A surface that mixes nonpolar side chains, charged groups and exposed backbone poses an awkward problem: a binder must cover the nonpolar parts without stranding the polar ones away from water. The site considered here, on a copper-transporting P-type ATPase or a domain of one, was such a surface, built from strands, a helix and loops. All structures and outcomes below were predicted by computation, and none was measured.

The target sequence was: MYTILMKHIDPVCGMVVKEETAKGTYEYKGTTYYFCSESCLNAFKADPEKYLKEGPMGHMPQEEK

The starting antibody Fv was: VH: QVQLVQSGAEVKKPGSSVKVSCKASGGSVDSFAVSWVRQAPGQGLEWMGWILSAFDITNYAQKFQGRVIITADESSNTAYMELNSLKSEDTAVYYCAKNVLIYDESSERIYALAFDIWGQGTMVTVSS VL: DIVLTQTPLSLPVSLGDQASISCRSSQSLVDSKGRTLLHWYLQKPGQSPKLLIYKVSNRASGVPDRFSGSGSGTDFTLKISRVEAEDLGVYFCSQDLQNTDPTFGAGTKLELK

Co-folded model of the target and the binder:
């Protein structure tokens, strides 16, 4: 299996994110990551290695708009 | 928050088929993988297969290969599981469940991890 | 398929007791990245299963800290420090090691004496 262009897996919540509708992006060690929510983006920015090493947390974090 | 709501209970005769629906809300069905897991009365859990429609991926457990068809319809935001050639031992509660996904950069593959959201279950009774 | 063996199959308790449930895998559940892909679910009477613990020791959202998981390789334990009435039900371990089909233990019924 492989990533199709324009679709990615959010490393925090483990859901599919389309580039065109992503709520945020973050570049870390040369790789651009895409996020379904600002909550996921902020969690990843705070500790990228946690998610890259251990995988996603299972549930998408909730954030008030 | 993703929620999964399944179609109602069904009573079927041996040799017939059943198609159970799993409607997603709070998220699009093409944003996650949907697994189907069944539980015979008083028994444990048995994985049947999954679909990740965003990437056209469908996998079936060997036991159900050839009898099960798992699909998704983005326009109705609904996943389906159809089980054919029903036998009395297919009497069970059928669950849909959302998988968490991991992208493995080294293999360039997507893997399913755990079942974080479950539907309420659909009882299918197969009797003569 | 990877076989998960749970013990005990039935665990009678009084409220306030500590409970301990074991899950043993027929092979290592450690993937190539060092993650251990062993999870726990609780199925309360009349309900669907709910994710309780993922990757051995991580509590799912909303799960009280009286639940803890531990173990490594092939031997895993779920502990409940003080059993409450809402904890009664059947506990399943599961695995989804990459390139295998997911499998479940037979379950451990936590019930009142």
């Amino acid at each position: 299996m492989y990533t199709i262009l324009m679709k990615h897996i959010d490393p925090v919540c483990g859901m599919v994110v389309k580039e065109e509708t992503a709520k945020g992006t973050y570049e870390y060690k040369g790789t651009t990551y895409y996020f379904c929510s600002e909550s996921c983006l902020n969690a990843f920015k705070a500790d990228p290695e946690k998610y890259l090493k251990e995988g996603p947390m299972g549930h998408m974090p909730q954030e008030e708009k | 928050q993703v929620q999964l709501v399944q179609s109602g209970a069904e009573v079927k005769k041996p040799g017939s088929s059943v198609k159970v629906s799993c409607k997603a809300s709070g998220g699009s069905v093409d944003s996650f993988a949907v697994s189907w897991v069944r539980q015979a009365p008083g028994q444990g859990l048995e994985w049947m297969g999954w679909i990740l429609s965003a990437f056209d991926i469908t996998n079936y457990a060997q036991k159900f290969q050839g009898r099960v068809i798992i699909t998704a319809d983005e326009s109705s935001n609904t996943a389906y599981m159809e089980l054919n050639s029903l036998k009395s031992e297919d009497t069970a509660v059928y669950y849909c469940a959302k998988n968490v996904l991991i992208y493995d950069e080294s293999s360039e593959r997507i893997y399913a991890l755990a079942f974080d959201i479950w539907g309420q279950g659909t009882m299918v009774t197969v009797s003569s | 398929d990877i076989v998960l063996t749970q013990t005990p199959l039935s665990l009678p308790v009084s409220l306030g007791d500590q409970a301990s449930i074991s899950c043993r895998s027929s092979q290592s559940l450690v993937d190539s990245k060092g993650r251990t892909l062993l999870h726990w679910y609780l199925q309360k009477p009349g309900q669907s299963p709910k994710l309780l613990i993922y990757k051995v020791s991580n509590r799912a959202s909303g799960v009280p800290d009286r639940f803890s998981g531990s173990g490594s390789g092939t031997d895993f334990t779920l502990k409940i420090s003080r059993v409450e009435a809402e904890d009664l039900g059947v506990y399943f371990c599961s695995q989804d090691l990459q390139n295998t089909d997911p499998t479940f233990g037979a379950g451990t019924k936590l019930e009142l004496k």

Numbering runs sequentially along each chain, without an antibody scheme. Residues marked heavy or light belong to the binder, and unmarked ones to the target. At the start, the heavy chain lay against Ile9 and Val16 and hydrogen-bonded to the backbone of Gly14 and Val16, while heavy CDR3 and the light chain shared the stretch from Lys53 to His59. Each variant was compared with its parent, the best design up to that point.

The first variant was heavy A33G/I102L/A114Q. Heavy Ile102 had rested on Pro56, and neither alanine had a steady contact. With these substitutions in the binder, predicted affinity rose, and the variant became the parent. Heavy Leu102 still lay on Pro56, while heavy Gly33 and Gln114 made no steady contact. The new contacts arose elsewhere: heavy Phe55 reached Ile9, heavy Leu101 settled against Gly14, and light Arg35 bonded to the Lys53 backbone. The loops may have seated better, but no single substitution could be credited.

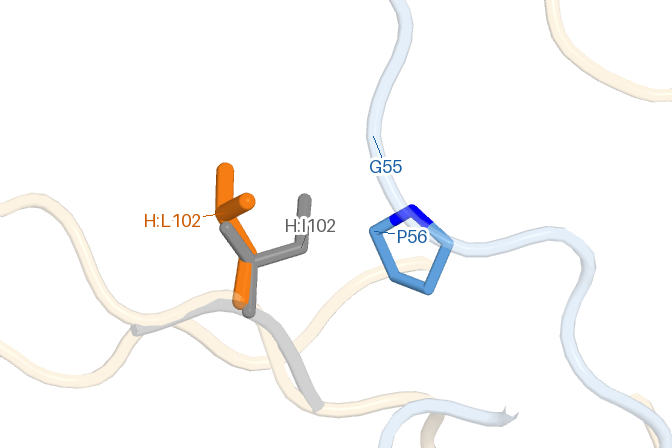
Heavy I102L beside Gly55 and Pro56, with the old side chain gray, the new one orange and target residues blue. Throughout, dashed lines are the polar contacts of just the one model drawn; the text goes by what most predictions agree on, which may be fewer bonds.

Heavy S31R/V100T/Y103W altered a serine paired backbone to backbone with Val16, a valine against Pro56 and Gly58, and a tyrosine on Ile9. Once these were made, the modelled interaction was about as strong as before, and the parent was kept. Heavy Thr100 and Trp103 retained the old contacts, and heavy Arg31 added packing on Met15 and further bonding to the Val16 backbone. Heavy Gln114 now bonded to the Pro56 and Met57 backbone, but light Lys55 lost its bond to Glu54. Gains and losses may have cancelled.

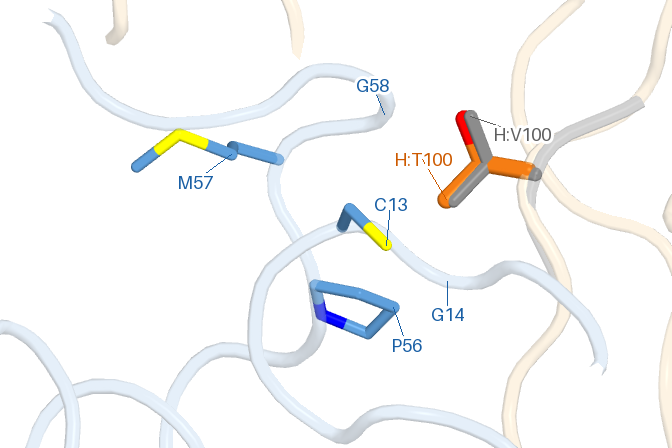
Heavy V100T near Gly14, Pro56 and Gly58.

Heavy V100T was next combined with light K55H/D96S. Heavy Val100 had covered Pro56 and Gly58, light Lys55 had bonded to the backbone of Glu54 and Pro56, and light Asp96 had no steady partner. The combination appeared to improve predicted binding and was carried forward. Light His55 kept the Glu54 bond and lay along Glu54, Gly55 and Pro56. Heavy Thr100 preserved the valine's packing, heavy Lys98 bonded to the Gly58 backbone, and heavy Leu113 met Pro56; light Ser96 made no steady contact. An imidazole, which can both hydrogen-bond and lie flat on a peptide, plausibly suited this loop, though its share was not isolated.

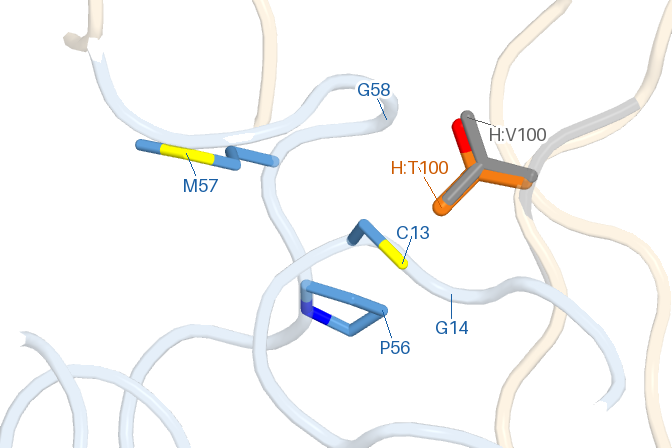
Heavy V100T with Pro56, Met57 and Gly58.

Light N58Y replaced a CDR2 asparagine that hydrogen-bonded to Glu54. Computed affinity held, and the parent stood. The tyrosine leaned on Glu54 instead, while light His55 lost its packing there. The asparagine's bond seemed dispensable, perhaps because water competes well for a surface carboxylate.

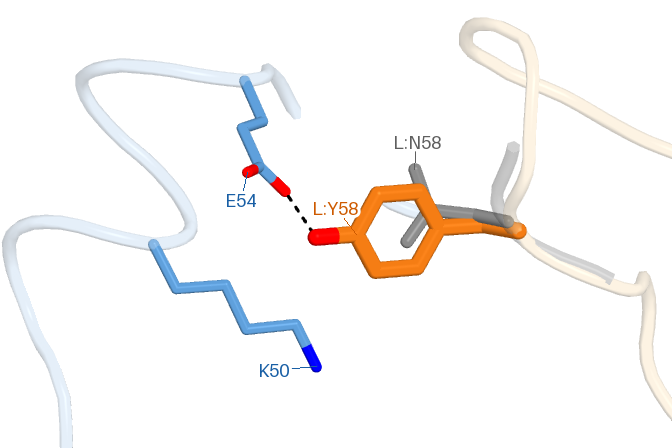
Light N58Y near Lys50 and Glu54.

Heavy L52N/L113P was paired with light Y54W. Heavy Leu52 had grazed Val16, heavy Leu113 had rested on Pro56, and light Tyr54, a framework residue, on Met57. Once these were made, the modelled interaction was badly undermined, and the variant was dropped. Heavy Asn52 still grazed Val16 and light Trp54 spread across Gly55 to Met57, but heavy Pro113 left the target. Heavy Tyr103 also lost Ile9, and heavy Gln114 its bond to Met57. Proline's constrained backbone may have distorted CDR3, or the indole may have crowded it.

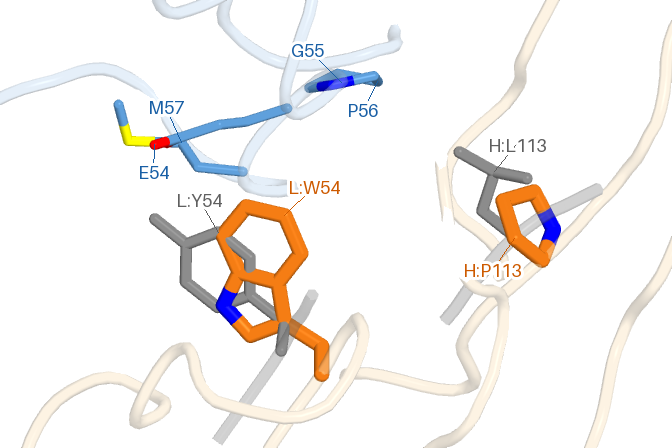
Light Y54W and heavy L113P beside Gly55, Pro56 and Met57.

In heavy S31F/A54L with light N58H, the original residues had all made hydrogen bonds: heavy Ser31 to Val16, heavy Ala54 to Lys7, and light Asn58 to Glu54. The set appeared to have little effect on predicted binding and was not adopted. Each bond survived. Heavy Phe31 added contact with Val16 and Lys18, and heavy Leu54 shifted its packing from Val16 to Lys7. Both heavy positions bonded through their main chain, which probably explained their tolerance of larger side chains.

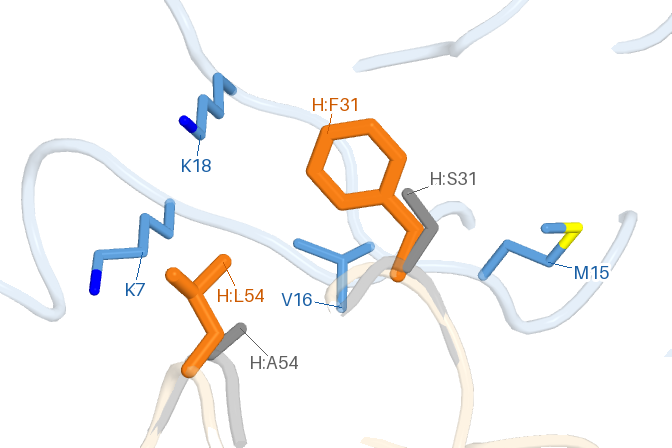
Heavy S31F and A54L near Lys7, Val16 and Lys18.

Heavy F32H/L52H/L113G changed a phenylalanine that brushed Met15 and Val16, a leucine that brushed Val16, and the leucine on Pro56. With these in place, predicted affinity fell sharply, and the parent remained. The complex could not be modelled with confidence, so no new contacts could be read. The lost nonpolar side chains may have supported the binder's own loops.

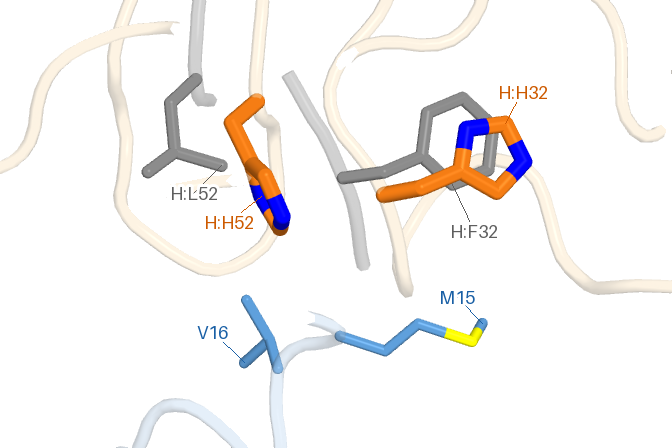
Heavy L52H and F32H near Met15 and Val16.

Heavy F55W/L101N came with light G34Y. Heavy Phe55 had lain across Lys7, Ile9 and Val16; heavy Leu101 had packed against Ile9 and paired with the Gly14 backbone; light Gly34 had only skimmed Lys53. The modelled interaction was greatly weakened, and the variant was discarded. Heavy Trp55 extended to His8, heavy Asn101 added bonding to Gly14, and light Tyr34 remained marginal, while heavy Lys98 lost Met15. Placing an amide against nonpolar Ile9 could have cost more in desolvation than it repaid, although the other substitutions were equally untested alone.

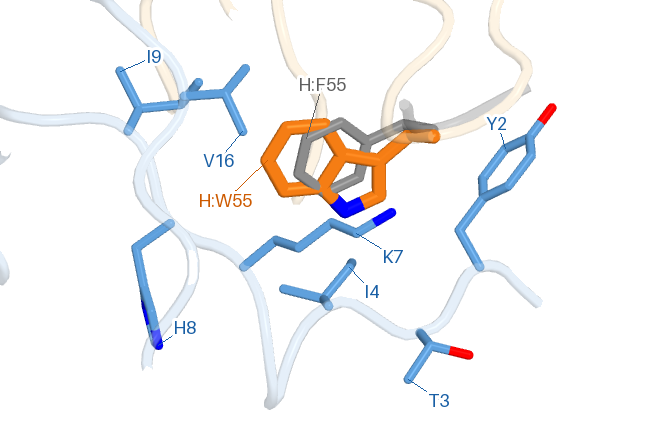
Heavy F55W among Lys7, His8, Ile9 and Val16.

Heavy L113V shortened the leucine that rested on Pro56. It appeared to leave predicted binding about the same, and the leucine was retained. The valine scarcely reached the proline, and heavy Glu105 lost a hydrogen bond to Thr31. Close packing from this position was apparently not essential.

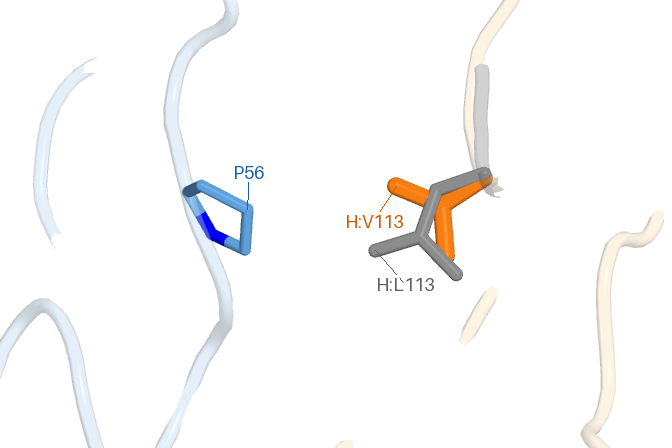
Heavy L113V beside Pro56.

Heavy Y103V/L113M with light R35Q changed the tyrosine on Ile9, the leucine on Pro56, and an arginine that bonded to the Leu52 backbone and lay along Lys53 and Glu54. Computed affinity dropped steeply, and the parent was kept. Heavy Val103 still touched Ile9, but heavy Met113 had no steady contact. Light Gln35 kept Lys53 and bonded to the Gly55 backbone instead. Less cover over Ile9 and the loss of a positive charge near the helix end were both plausible causes.

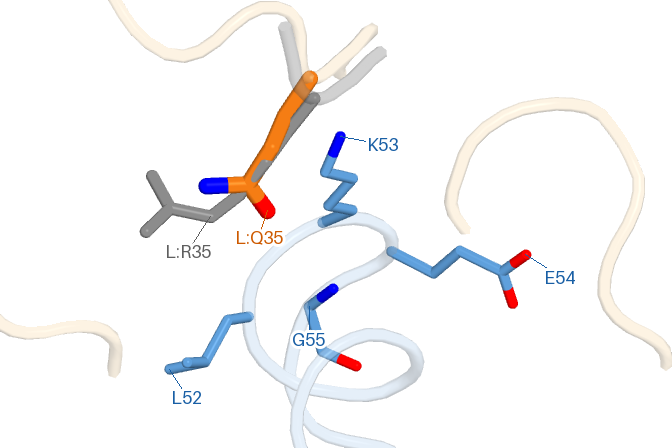
Light R35Q beside Leu52, Lys53, Glu54 and Gly55.

Heavy S31D/L101V/Q114G altered the residues paired with Val16 and Gly14, along with the glutamine that bonded to the Pro56 and Met57 backbone. Once these were made, the modelled interaction was severely undermined, and they were not kept. Heavy Asp31 and Val101 held the old contacts, but heavy Gly114 offered none. Heavy Lys98 also lost its Gly58 bond, and heavy Ile110 left Ile9. Removing the amide may have loosened the grip on the target loop, and the shorter valine may have fitted less well.

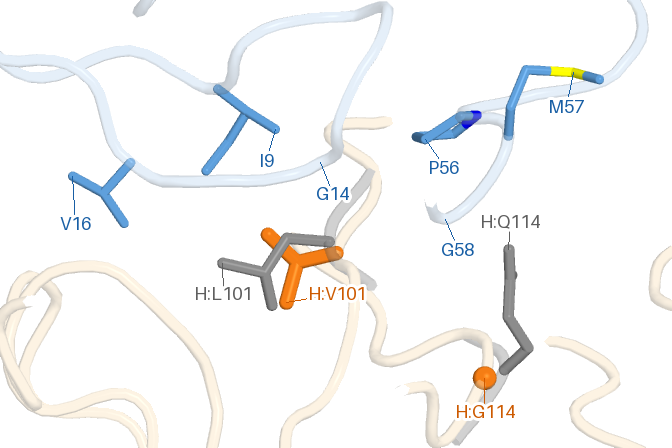
Heavy L101V and Q114G with Ile9, Gly14, Pro56 and Met57.

Heavy E105I replaced the glutamate that hydrogen-bonded to Thr31. It appeared to have no real effect on predicted binding, so the parent stayed. The isoleucine packed against Thr31, whose side chain offers a methyl as well as a hydroxyl, and either kind of contact seemed to serve.

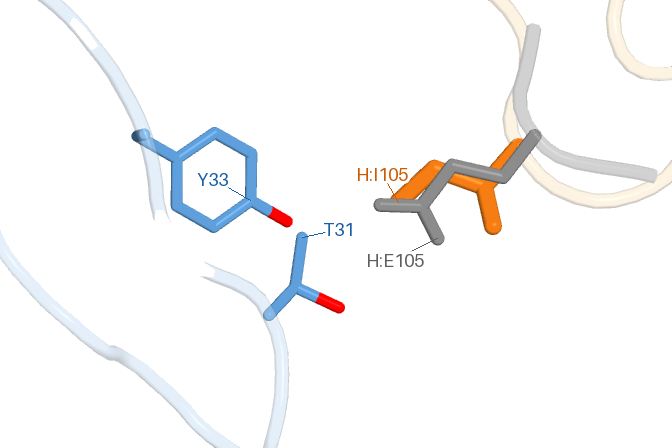
Heavy E105I near Thr31 and Tyr33.

Heavy Y103I/I110F/L113F changed a tyrosine and an isoleucine on Ile9 and the leucine on Pro56. Predicted affinity fell a long way, and the variant was set aside. Heavy Phe110 kept Ile9 and heavy Phe113 covered Gly55 and Pro56, but heavy Ile103 lost the target. Heavy Thr100 came away from Pro56, and heavy Asp116 from Gly58. Redistributing bulk probably reshaped CDR3.

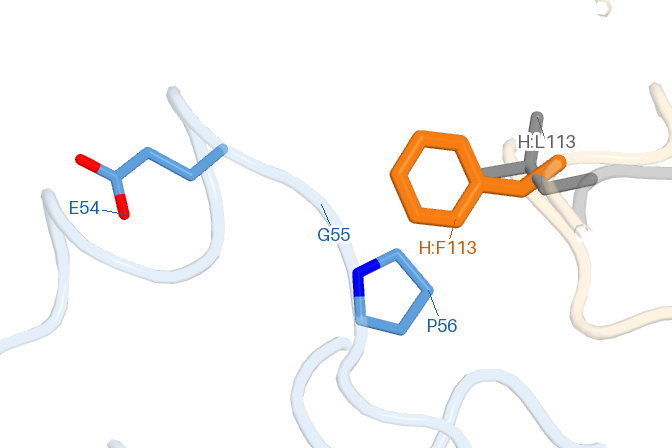
Heavy L113F beside Glu54, Gly55 and Pro56.

Heavy T100I/L101I was joined by light H55K. The threonine had covered Pro56 and Gly58, the leucine had met Ile9 and Gly14, and the histidine had lain along Glu54 to Pro56. The modelled interaction was much weakened, and the parent was retained. Both isoleucines kept their predecessors' contacts, and light Lys55 traded packing for further backbone bonds. Heavy Asp30 even gained a salt bridge to Lys18. However, heavy Lys98, Ile110 and Gln114 lost contacts with Gly58, Ile9 and Pro56 respectively, suggesting that the added polar bonds did not make up for a poorer CDR3 fit.

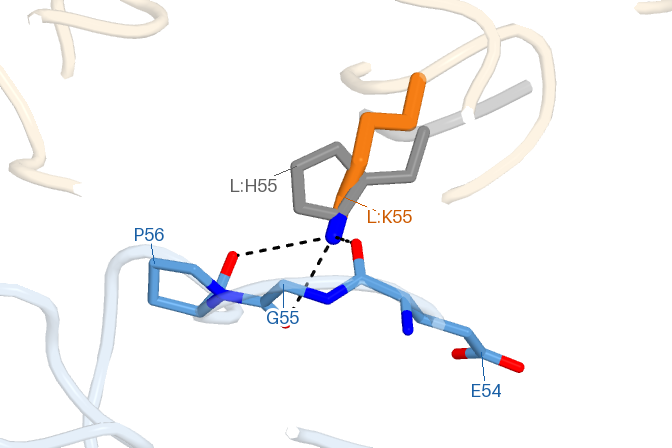
Light H55K beside Glu54, Gly55 and Pro56.

Light Y54H replaced the framework tyrosine that rested on Met57. It appeared to improve predicted binding, and the variant became the parent. The histidine only brushed Glu54 to Met57. Heavy Gln114 lost its Met57 bond, and light Arg35 and His55 each gave up some packing. The contacts did not explain the gain; relief of crowding by a smaller ring was one possibility.

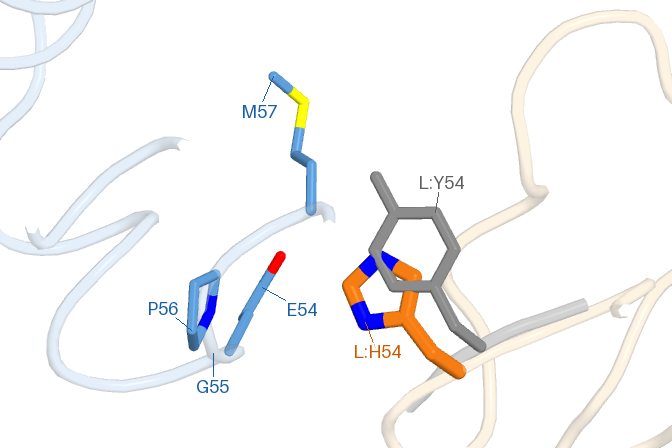
Light Y54H near Glu54, Gly55, Pro56 and Met57.

That variant was the best overall, with a confidently modelled interface and far better predicted binding than the start. It carried heavy A33G/V100T/I102L/A114Q and light Y54H/K55H/D96S.

Its sequence was: VH: QVQLVQSGAEVKKPGSSVKVSCKASGGSVDSFGVSWVRQAPGQGLEWMGWILSAFDITNYAQKFQGRVIITADESSNTAYMELNSLKSEDTAVYYCAKNTLLYDESSERIYALQFDIWGQGTMVTVSS VL: DIVLTQTPLSLPVSLGDQASISCRSSQSLVDSKGRTLLHWYLQKPGQSPKLLIHHVSNRASGVPDRFSGSGSGTDFTLKISRVEAEDLGVYFCSQSLQNTDPTFGAGTKLELK

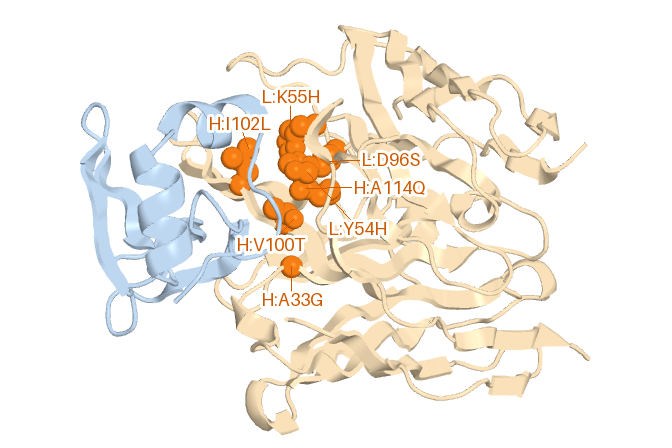
The final complex, with the target pale blue, the binder pale orange and side chains that differ from the start as orange spheres.

The predictions favored a binder that gripped two regions. On the strands, nonpolar and aromatic side chains covered Ile9 and Val16: heavy Phe55, Leu101, Ile110 and a large ring at heavy 103. The main chain of heavy 31, 54 and 101 bonded to Val16, Lys7 and Gly14. From Leu52 to Gly58, the favored design met exposed backbone with hydrogen-bonding side chains from light Arg35, light His55, heavy Lys98 and heavy Gln114, while heavy Thr100 and a modest aliphatic residue at heavy 113 lay by Pro56. At light 54, histidine was preferred to tyrosine, the only gain traced to a single substitution. Heavy 31, 54 and 105 and light 58 accepted other side chains without benefit.

The predictions argued against polar or beta-branched replacements for heavy Leu101, aliphatic ones for heavy Tyr103, polar ones for heavy Leu52, and proline, glycine, methionine or phenylalanine at heavy 113. They also disfavored giving up light Arg35, light His55 or heavy Gln114. Each of these warnings came from combined substitutions, so none was established for a position on its own.